# A minibinder against an anti-anti-sigma factor

The target was an anti-anti-sigma factor from Gammaproteobacteria, or possibly one domain of it.

Target sequence: MSTSNAQYAVHDGSYVIKLSGNVRMTLCAELDSFVETMLGDAEFSGVLLDLTHATAVDSTTLGLFAKIALGCAEKGQEKPLMACSAEDVLLMVKSMGLGRHFVIIGAMPDGDERFDASDLRNLPQIDSSQQEVCRRVLEAHQILIKLDENNQHVFRDVVALLEKEQQMGKGLS

Starting minibinder: DDDDDDDDDEEEEKRANRLQGIIDKLEESLSFAEIQDIIEEEISKLSGKFSRLQLIDIYIQLIDFLIRNNPGFLREKLNR

Modelled complex:
Amino acid sequence: MSTSNAQYAVHDGSYVIKLSGNVRMTLCAELDSFVETMLGDAEFSGVLLDLTHATAVDSTTLGLFAKIALGCAEKGQEKPLMACSAEDVLLMVKSMGLGRHFVIIGAMPDGDERFDASDLRNLPQIDSSQQEVCRRVLEAHQILIKLDENNQHVFRDVVALLEKEQQMGKGLS
Amino acid sequence: DDDDDDDDDEEEEKRANRLQGIIDKLEESLSFAEIQDIIEEEISKLSGKFSRLQLIDIYIQLIDFLIRNNPGFLREKLNR
């Protein structure tokens, strides 16, 4: 039961990203790469995060949510939507200050809504070195800190440790 | 014999026990400075035993545990 999955659909620039299971840094490379592609899409007009099948999210994943929210704000778009009802997942999202950066709804919208999830596909897989995954994880936490100043005290010391580990190991194979 | 796979299960149990031990120390912490000290000490002890990615995963699981089990505690520390 440690499996997780990430899927997407897009129609006329409106994205749905569905996360299932215990979503951790193990999906970080695929999710971060996809978020970069989505935010670079000239037709990008909005995104809904479907967490209705997520059982847990970690702080790396929350940092990627923060990246989505900041990307939407930079483009002058409305707040992204988040479909989530699981108490443990909502606690993580709200504890890190993401609640004000998303419109949180209890279930996926019905019918012919702006966000159509009828044809979900798995995110493209990518091959990433351990060093590349470490870089993405560190960046996700740095973004989380930038999103909300209250996150500084929670993650500043952990980020400093990760930066030290990454710098000490960058020149080593 | 059929015991060749027992080493893998035993190593995973040892890693889980180490993670739980670190979690127990973090639960007793009174401040973020103590949290940082515990994490640095434990990562130093583990740096030759786990890959860099495994160490980062351990960091994240420790922080996630604190958030899930002590949400008021983290909010208090943010207000200082």

All structures here were computer models, and every effect on binding was predicted from them rather than measured.

## The rim of the interface and the methionine patch

The first variant was R52->K, in the binder's helix 3, where the arginine only grazed the target's Q130 and E165. It scored level with the starting design, which remained the baseline. The lysine lay against E165 and kept the positive charge, so the chemistry probably changed little.

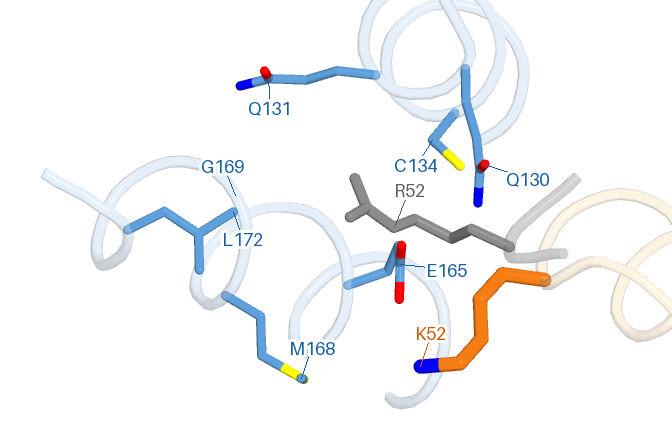
R52->K, with the old side chain in gray, the new one in orange and target residues, including Q130 and E165, in blue. In every panel, a dashed line is a polar contact in that particular model; a bond that most other predictions lack is treated as absent in the text.

K77->R altered a lysine in the binder's helix 4 that had no lasting contact with the target. The mutation was predicted to be neutral and was not kept. The arginine hydrogen-bonded to the backbone of the target's N150 and rested on N150 and H153, while the binder's P71 left the target's L91. New contacts alone did not ensure a gain.

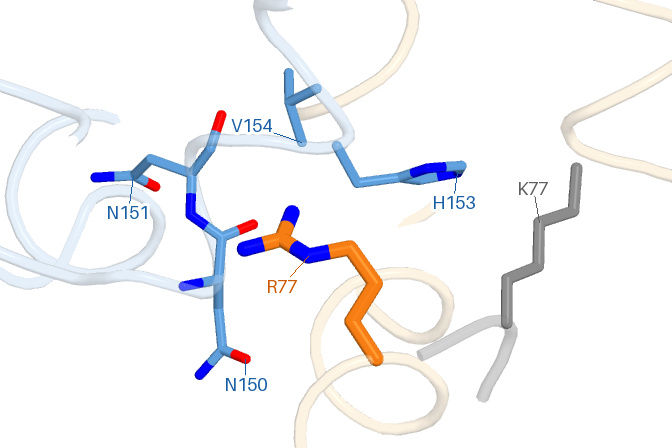
K77->R near the target's N150 and H153, with the old binder laid onto the new pose.

Q36->L/L78->I changed a helix 2 glutamine lying on the target's D157 and a helix 4 leucine lying on its N150, H153 and V154. The ranking hardly moved, and the baseline stood. L36 only brushed D157, and I78 had no persistent contact, suggesting that neither original contact was essential at this stage.

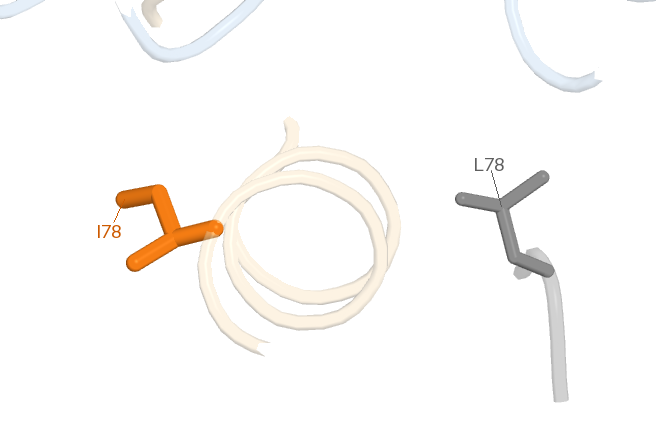
L78->I, with the old binder laid onto the new pose and no target residue near enough to draw.

I67->V shortened a helix 3 side chain that sat against the target's M92 and M96. The modelled interaction was about as strong as before, so I67 stayed. Valine reached the same methionines, whose flexible, nonpolar side chains can probably adjust to a smaller partner.

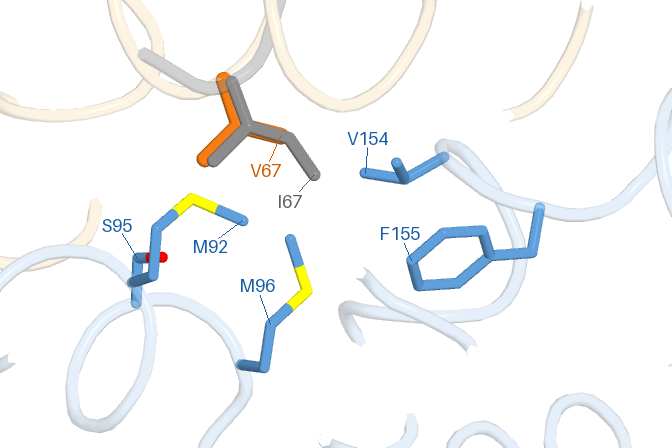
I67->V beside the target's M92 and M96.

F32->H/I67->L paired another mutation at that methionine patch with one in helix 2, where the binder's F32 leaned on the target's H153. This variant scored alongside the baseline and was set aside. H32 made no regular contact, whereas L67 still met M92 and M96. The patch appeared to accept aliphatic side chains of several shapes.

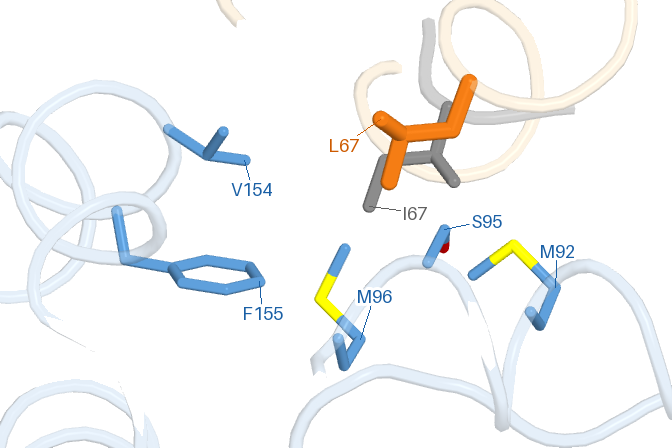
I67->L beside the target's M92 and M96.

## The middle of helix 3 and the neighboring helix 2

R52->E/Y59->N reversed the charge that skimmed the target's Q130 and E165 and replaced a helix 3 tyrosine resting on its V158. The pair was predicted to be neutral, leaving the baseline unchanged. E52 lay against E165 despite their like charges, and N59 still touched V158. Neither position seemed to be tightly constrained in this pose.

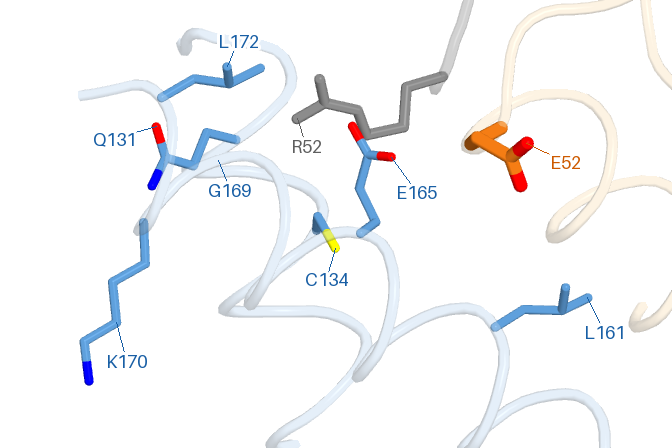
R52->E near the target's C134, L161 and E165.

F32->N/Y59->W removed the binder's ring next to the target's H153 and enlarged the one on V158. The variant ranked about the same and was not adopted. N32 lost touch with the target, while W59 spread over D157, V158 and L161. A gain from the larger ring might have offset a loss at position 32, or both effects might have been small.

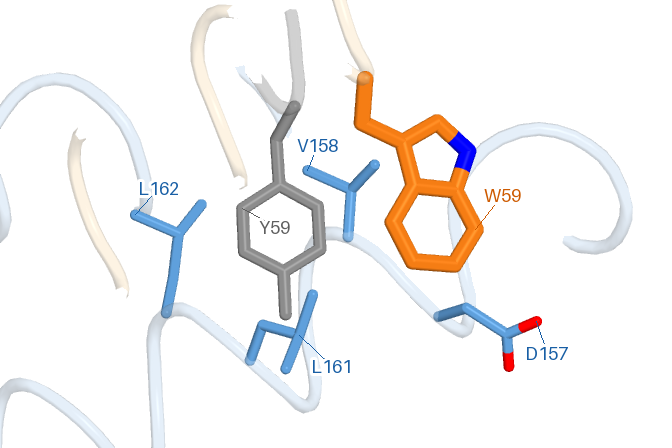
Y59->W beside the target's D157, V158 and L161.

Y59->R/I60->A changed adjacent binder residues: the tyrosine on the target's V158 and an isoleucine against its D58 and H141. It scored below the baseline and was dropped. The model could not place this binder reliably, so its new contacts were unknown. Adding a charge beside a nonpolar surface while trimming a hydrophobic neighbor could have spoiled the fit, but the two effects could not be separated.

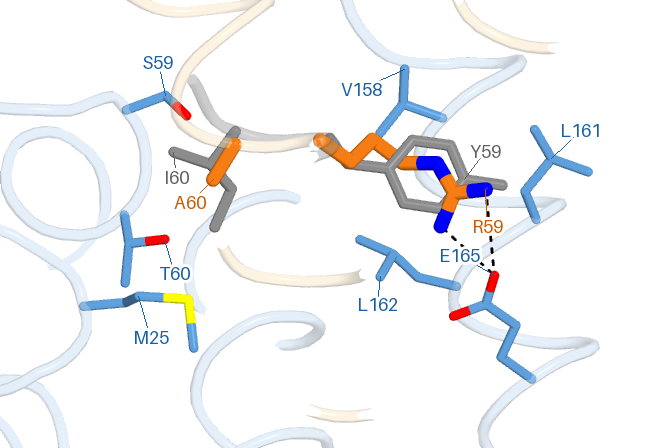
Y59->R/I60->A, with target residues including M25, T60, V158 and L162.

I39->V shortened a residue in the binder's helix 2 that had no consistent target contact. The modelled interface neither improved nor deteriorated, and I39 was retained. Valine also stayed clear of the target. The binder's P71 slipped off the target's L91, as in several earlier neutral variants, which suggested that this contact was dispensable.

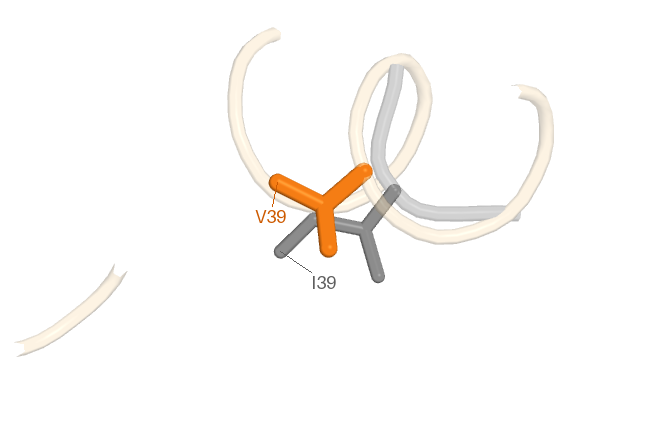
I39->V, with the old binder laid onto the new pose and no target residue within drawing range.

## Helices 2 and 4 and the end of helix 3

F32->Y/K77->S added a hydroxyl to the binder's ring on the target's H153 and shortened the helix 4 lysine, which had no stable partner. The modelled interaction got stronger, and this variant became the baseline. Y32 now only grazed H153, S77 settled against it, and the contact between the binder's P71 and the target's L91 disappeared. A small serine may have let helix 4 sit more comfortably, and tyrosine offered a hydrogen-bonding group, but neither mutation was tested alone.

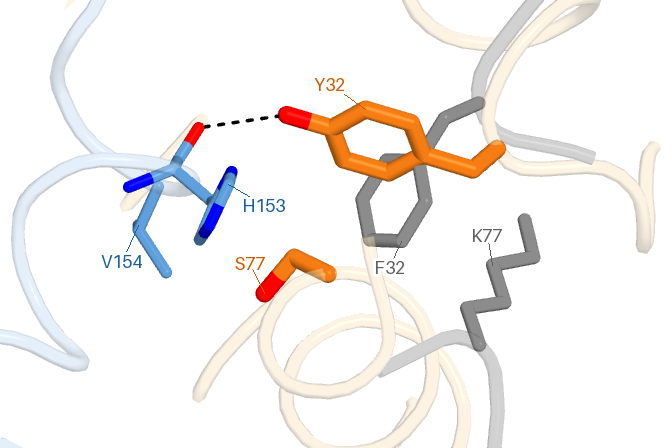
F32->Y/K77->S near the target's H153 and V154, with the old binder laid onto the new pose.

L30->G/D37->K changed a loop residue and a helix 2 residue of the binder, neither in regular contact with the target. The pair was predicted to be neutral and was not carried forward. Both new residues also stayed off the target, which probably explained the lack of effect, although the binder's E40 came near the like-charged D157 of the target.

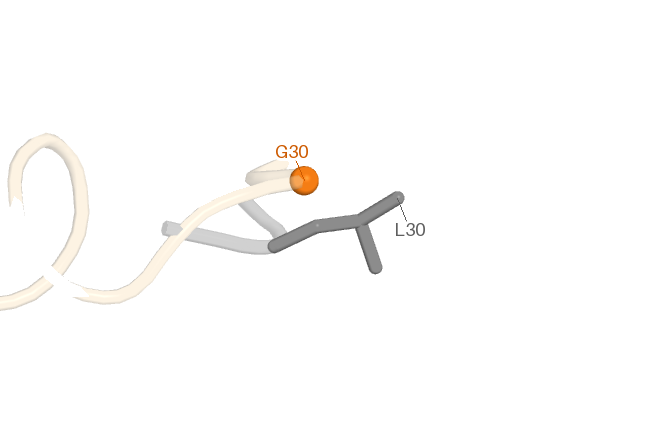
L30->G, with no target residue close enough to be shown.

D37->K/R68->L combined the same helix 2 mutation with one in helix 3, where the binder's R68 lay on the target's M92. It scored far above the baseline and replaced it. K37 still made no steady contact, but L68 nestled against the target's L91 and M92. The binder's D64 gained contact with the target's S59, while R52, I56 and I60 lost some packing.

Leucine probably suited this greasy patch better than a charged arginine did. Because D37->K had been part of a neutral pair, R68->L was the likelier source of the gain, though it was never tested by itself.

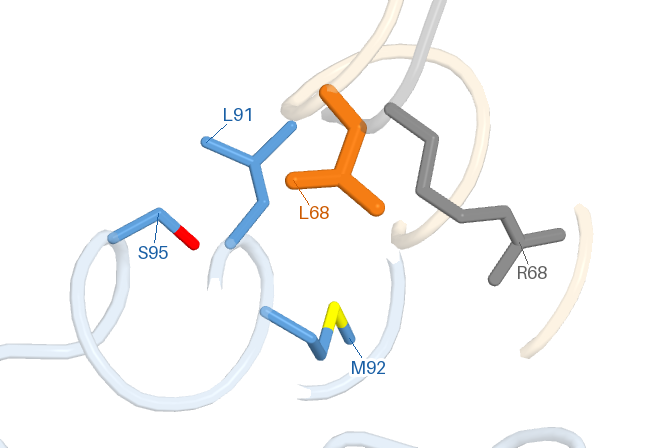
R68->L beside the target's L91, M92 and S95.

## Contacts along the target's V154 to E165 helix

In the new baseline, the binder's R52 formed a salt bridge with the target's E165, and S77 rested on the target's V154. R52->L/S77->P changed both. The modelled interface deteriorated sharply, and the variant was discarded. L52 lay against C134 and E165 but could not pair with a charge, and P77 drew away from the target. The binder's Y32 also lost a hydrogen bond to the target's D157.

The salt bridge may have mattered in this pose, although the starting design had tolerated even glutamate at position 52. Proline, which lacks a backbone NH, could equally have disturbed helix 4.

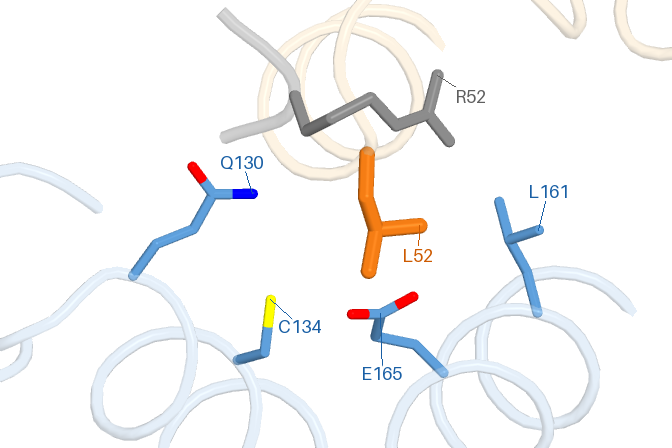
R52->L near the target's Q130, C134 and E165.

Y59->M replaced the binder's tyrosine, which by now covered the target's V158 and L161. This mutation was predicted to be strongly deleterious, and Y59 stayed. Methionine touched the same residues, but the pose shifted. The hydrogen bonds from the binder's Y32 and D64 to the target's D157 and S59 were lost, as was the packing of the binder's I56 on the target's E165. The rigid ring may have held this particular arrangement in place, a role it apparently lacked earlier, when asparagine was tolerated.

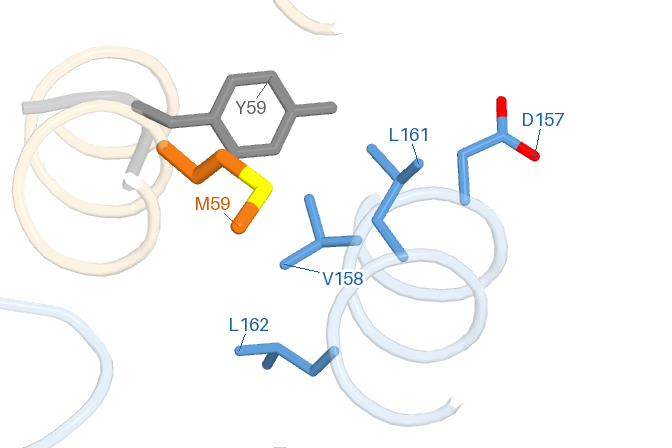
Y59->M beside the target's V158 and L161.

L78->I was tried alone, at a point when the binder's leucine lay against the target's N150 and H153. It ranked with the baseline and was not taken up. Isoleucine made only glancing contact with those residues, again suggesting that close packing here contributed little.

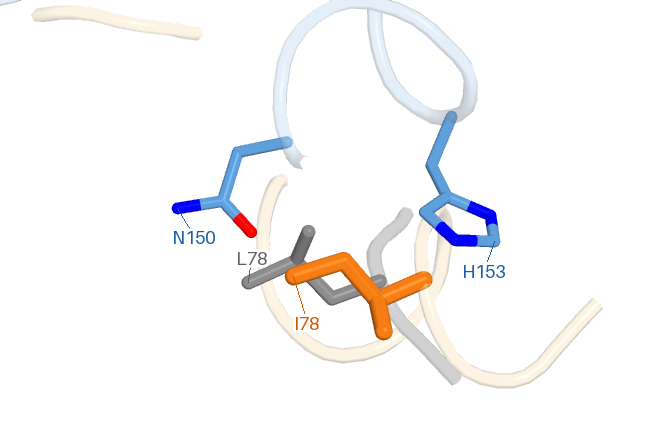
L78->I near the target's N150 and H153.

Y59->H put a smaller, more polar ring in place of the binder's tyrosine on the target's V158 and L161. The modelled interaction got weaker, so the baseline was kept. Histidine touched D157 and V158 but no longer L161. The binder's Y32 again lost its hydrogen bond to D157, and I56 came off the target's M25 and E165. A ring alone was evidently insufficient, and this pose seemed to depend on tyrosine's size and shape.

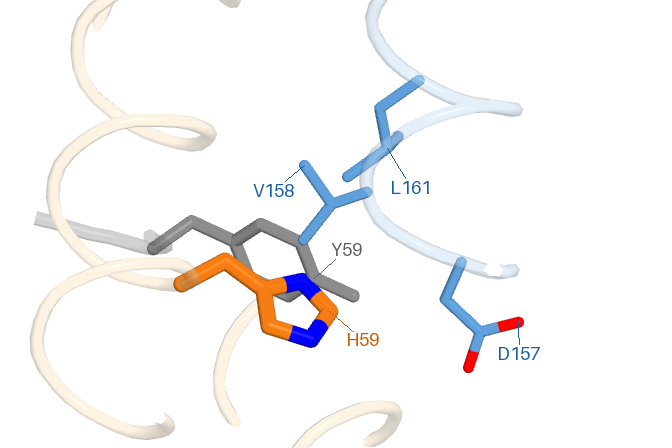
Y59->H beside the target's D157, V158 and L161.

## Helix 1

L19->I changed a residue in the binder's helix 1 that had no sustained contact with the target. The variant ranked better and became the baseline. Isoleucine made no such contact either, and the binder's L74 left the target's V154. The contacts did not explain the gain, which may have come from altered packing within the binder.

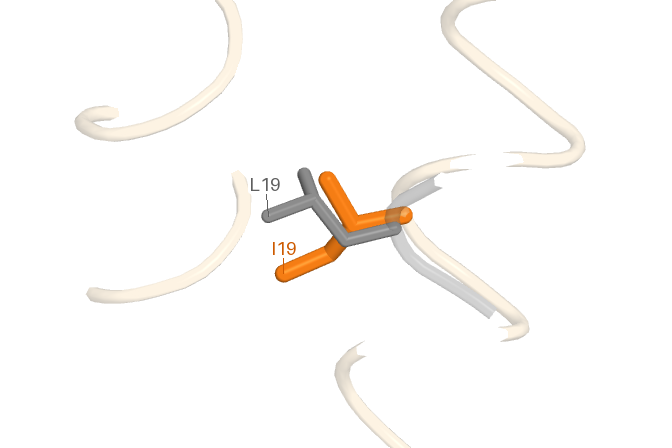
L19->I, with no target residue near enough to appear.

## The assembled interface

The best design carried L19->I/F32->Y/D37->K/R68->L/K77->S. It scored far above the starting design, and its interface was predicted with confidence.

Final minibinder: DDDDDDDDDEEEEKRANRIQGIIDKLEESLSYAEIQKIIEEEISKLSGKFSRLQLIDIYIQLIDFLILNNPGFLRESLNR

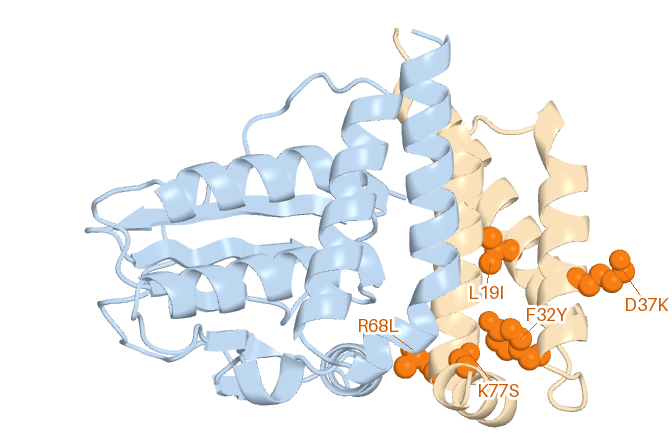
The whole final complex, with the target in pale blue, the binder in pale orange and side chains that differ from the start as orange spheres.

The predictions favored a binder whose helix 3 laid nonpolar side chains along the target. The binder's L53 and I56 covered the target's M25, while I60, I63 and I67 lined the surface formed by its H141, V154, F155 and V158. Position 67 accepted valine or leucine in the starting design. Tyrosine was preferred at binder position 59, over the target's V158 and L161, and the largest gain came with leucine at position 68, against the target's M92, introduced together with K37.

Polar contacts framed this core, though their individual worth was not established. The binder's E12 and D57 formed salt bridges with the target's R24, and its R52 formed one with E165. The binder's Y32 and Q36 hydrogen-bonded to the target's D157, and its D64 to S59. A small serine at binder position 77 fitted against the target's V154.

The predictions argued against methionine or histidine at position 59 in the improved pose, and against the pairs Y59->R/I60->A and R52->L/S77->P. Above all, they favored a nonpolar helix face with tyrosine at 59 and leucine at 68, bordered by complementary charges and hydrogen-bonding side chains.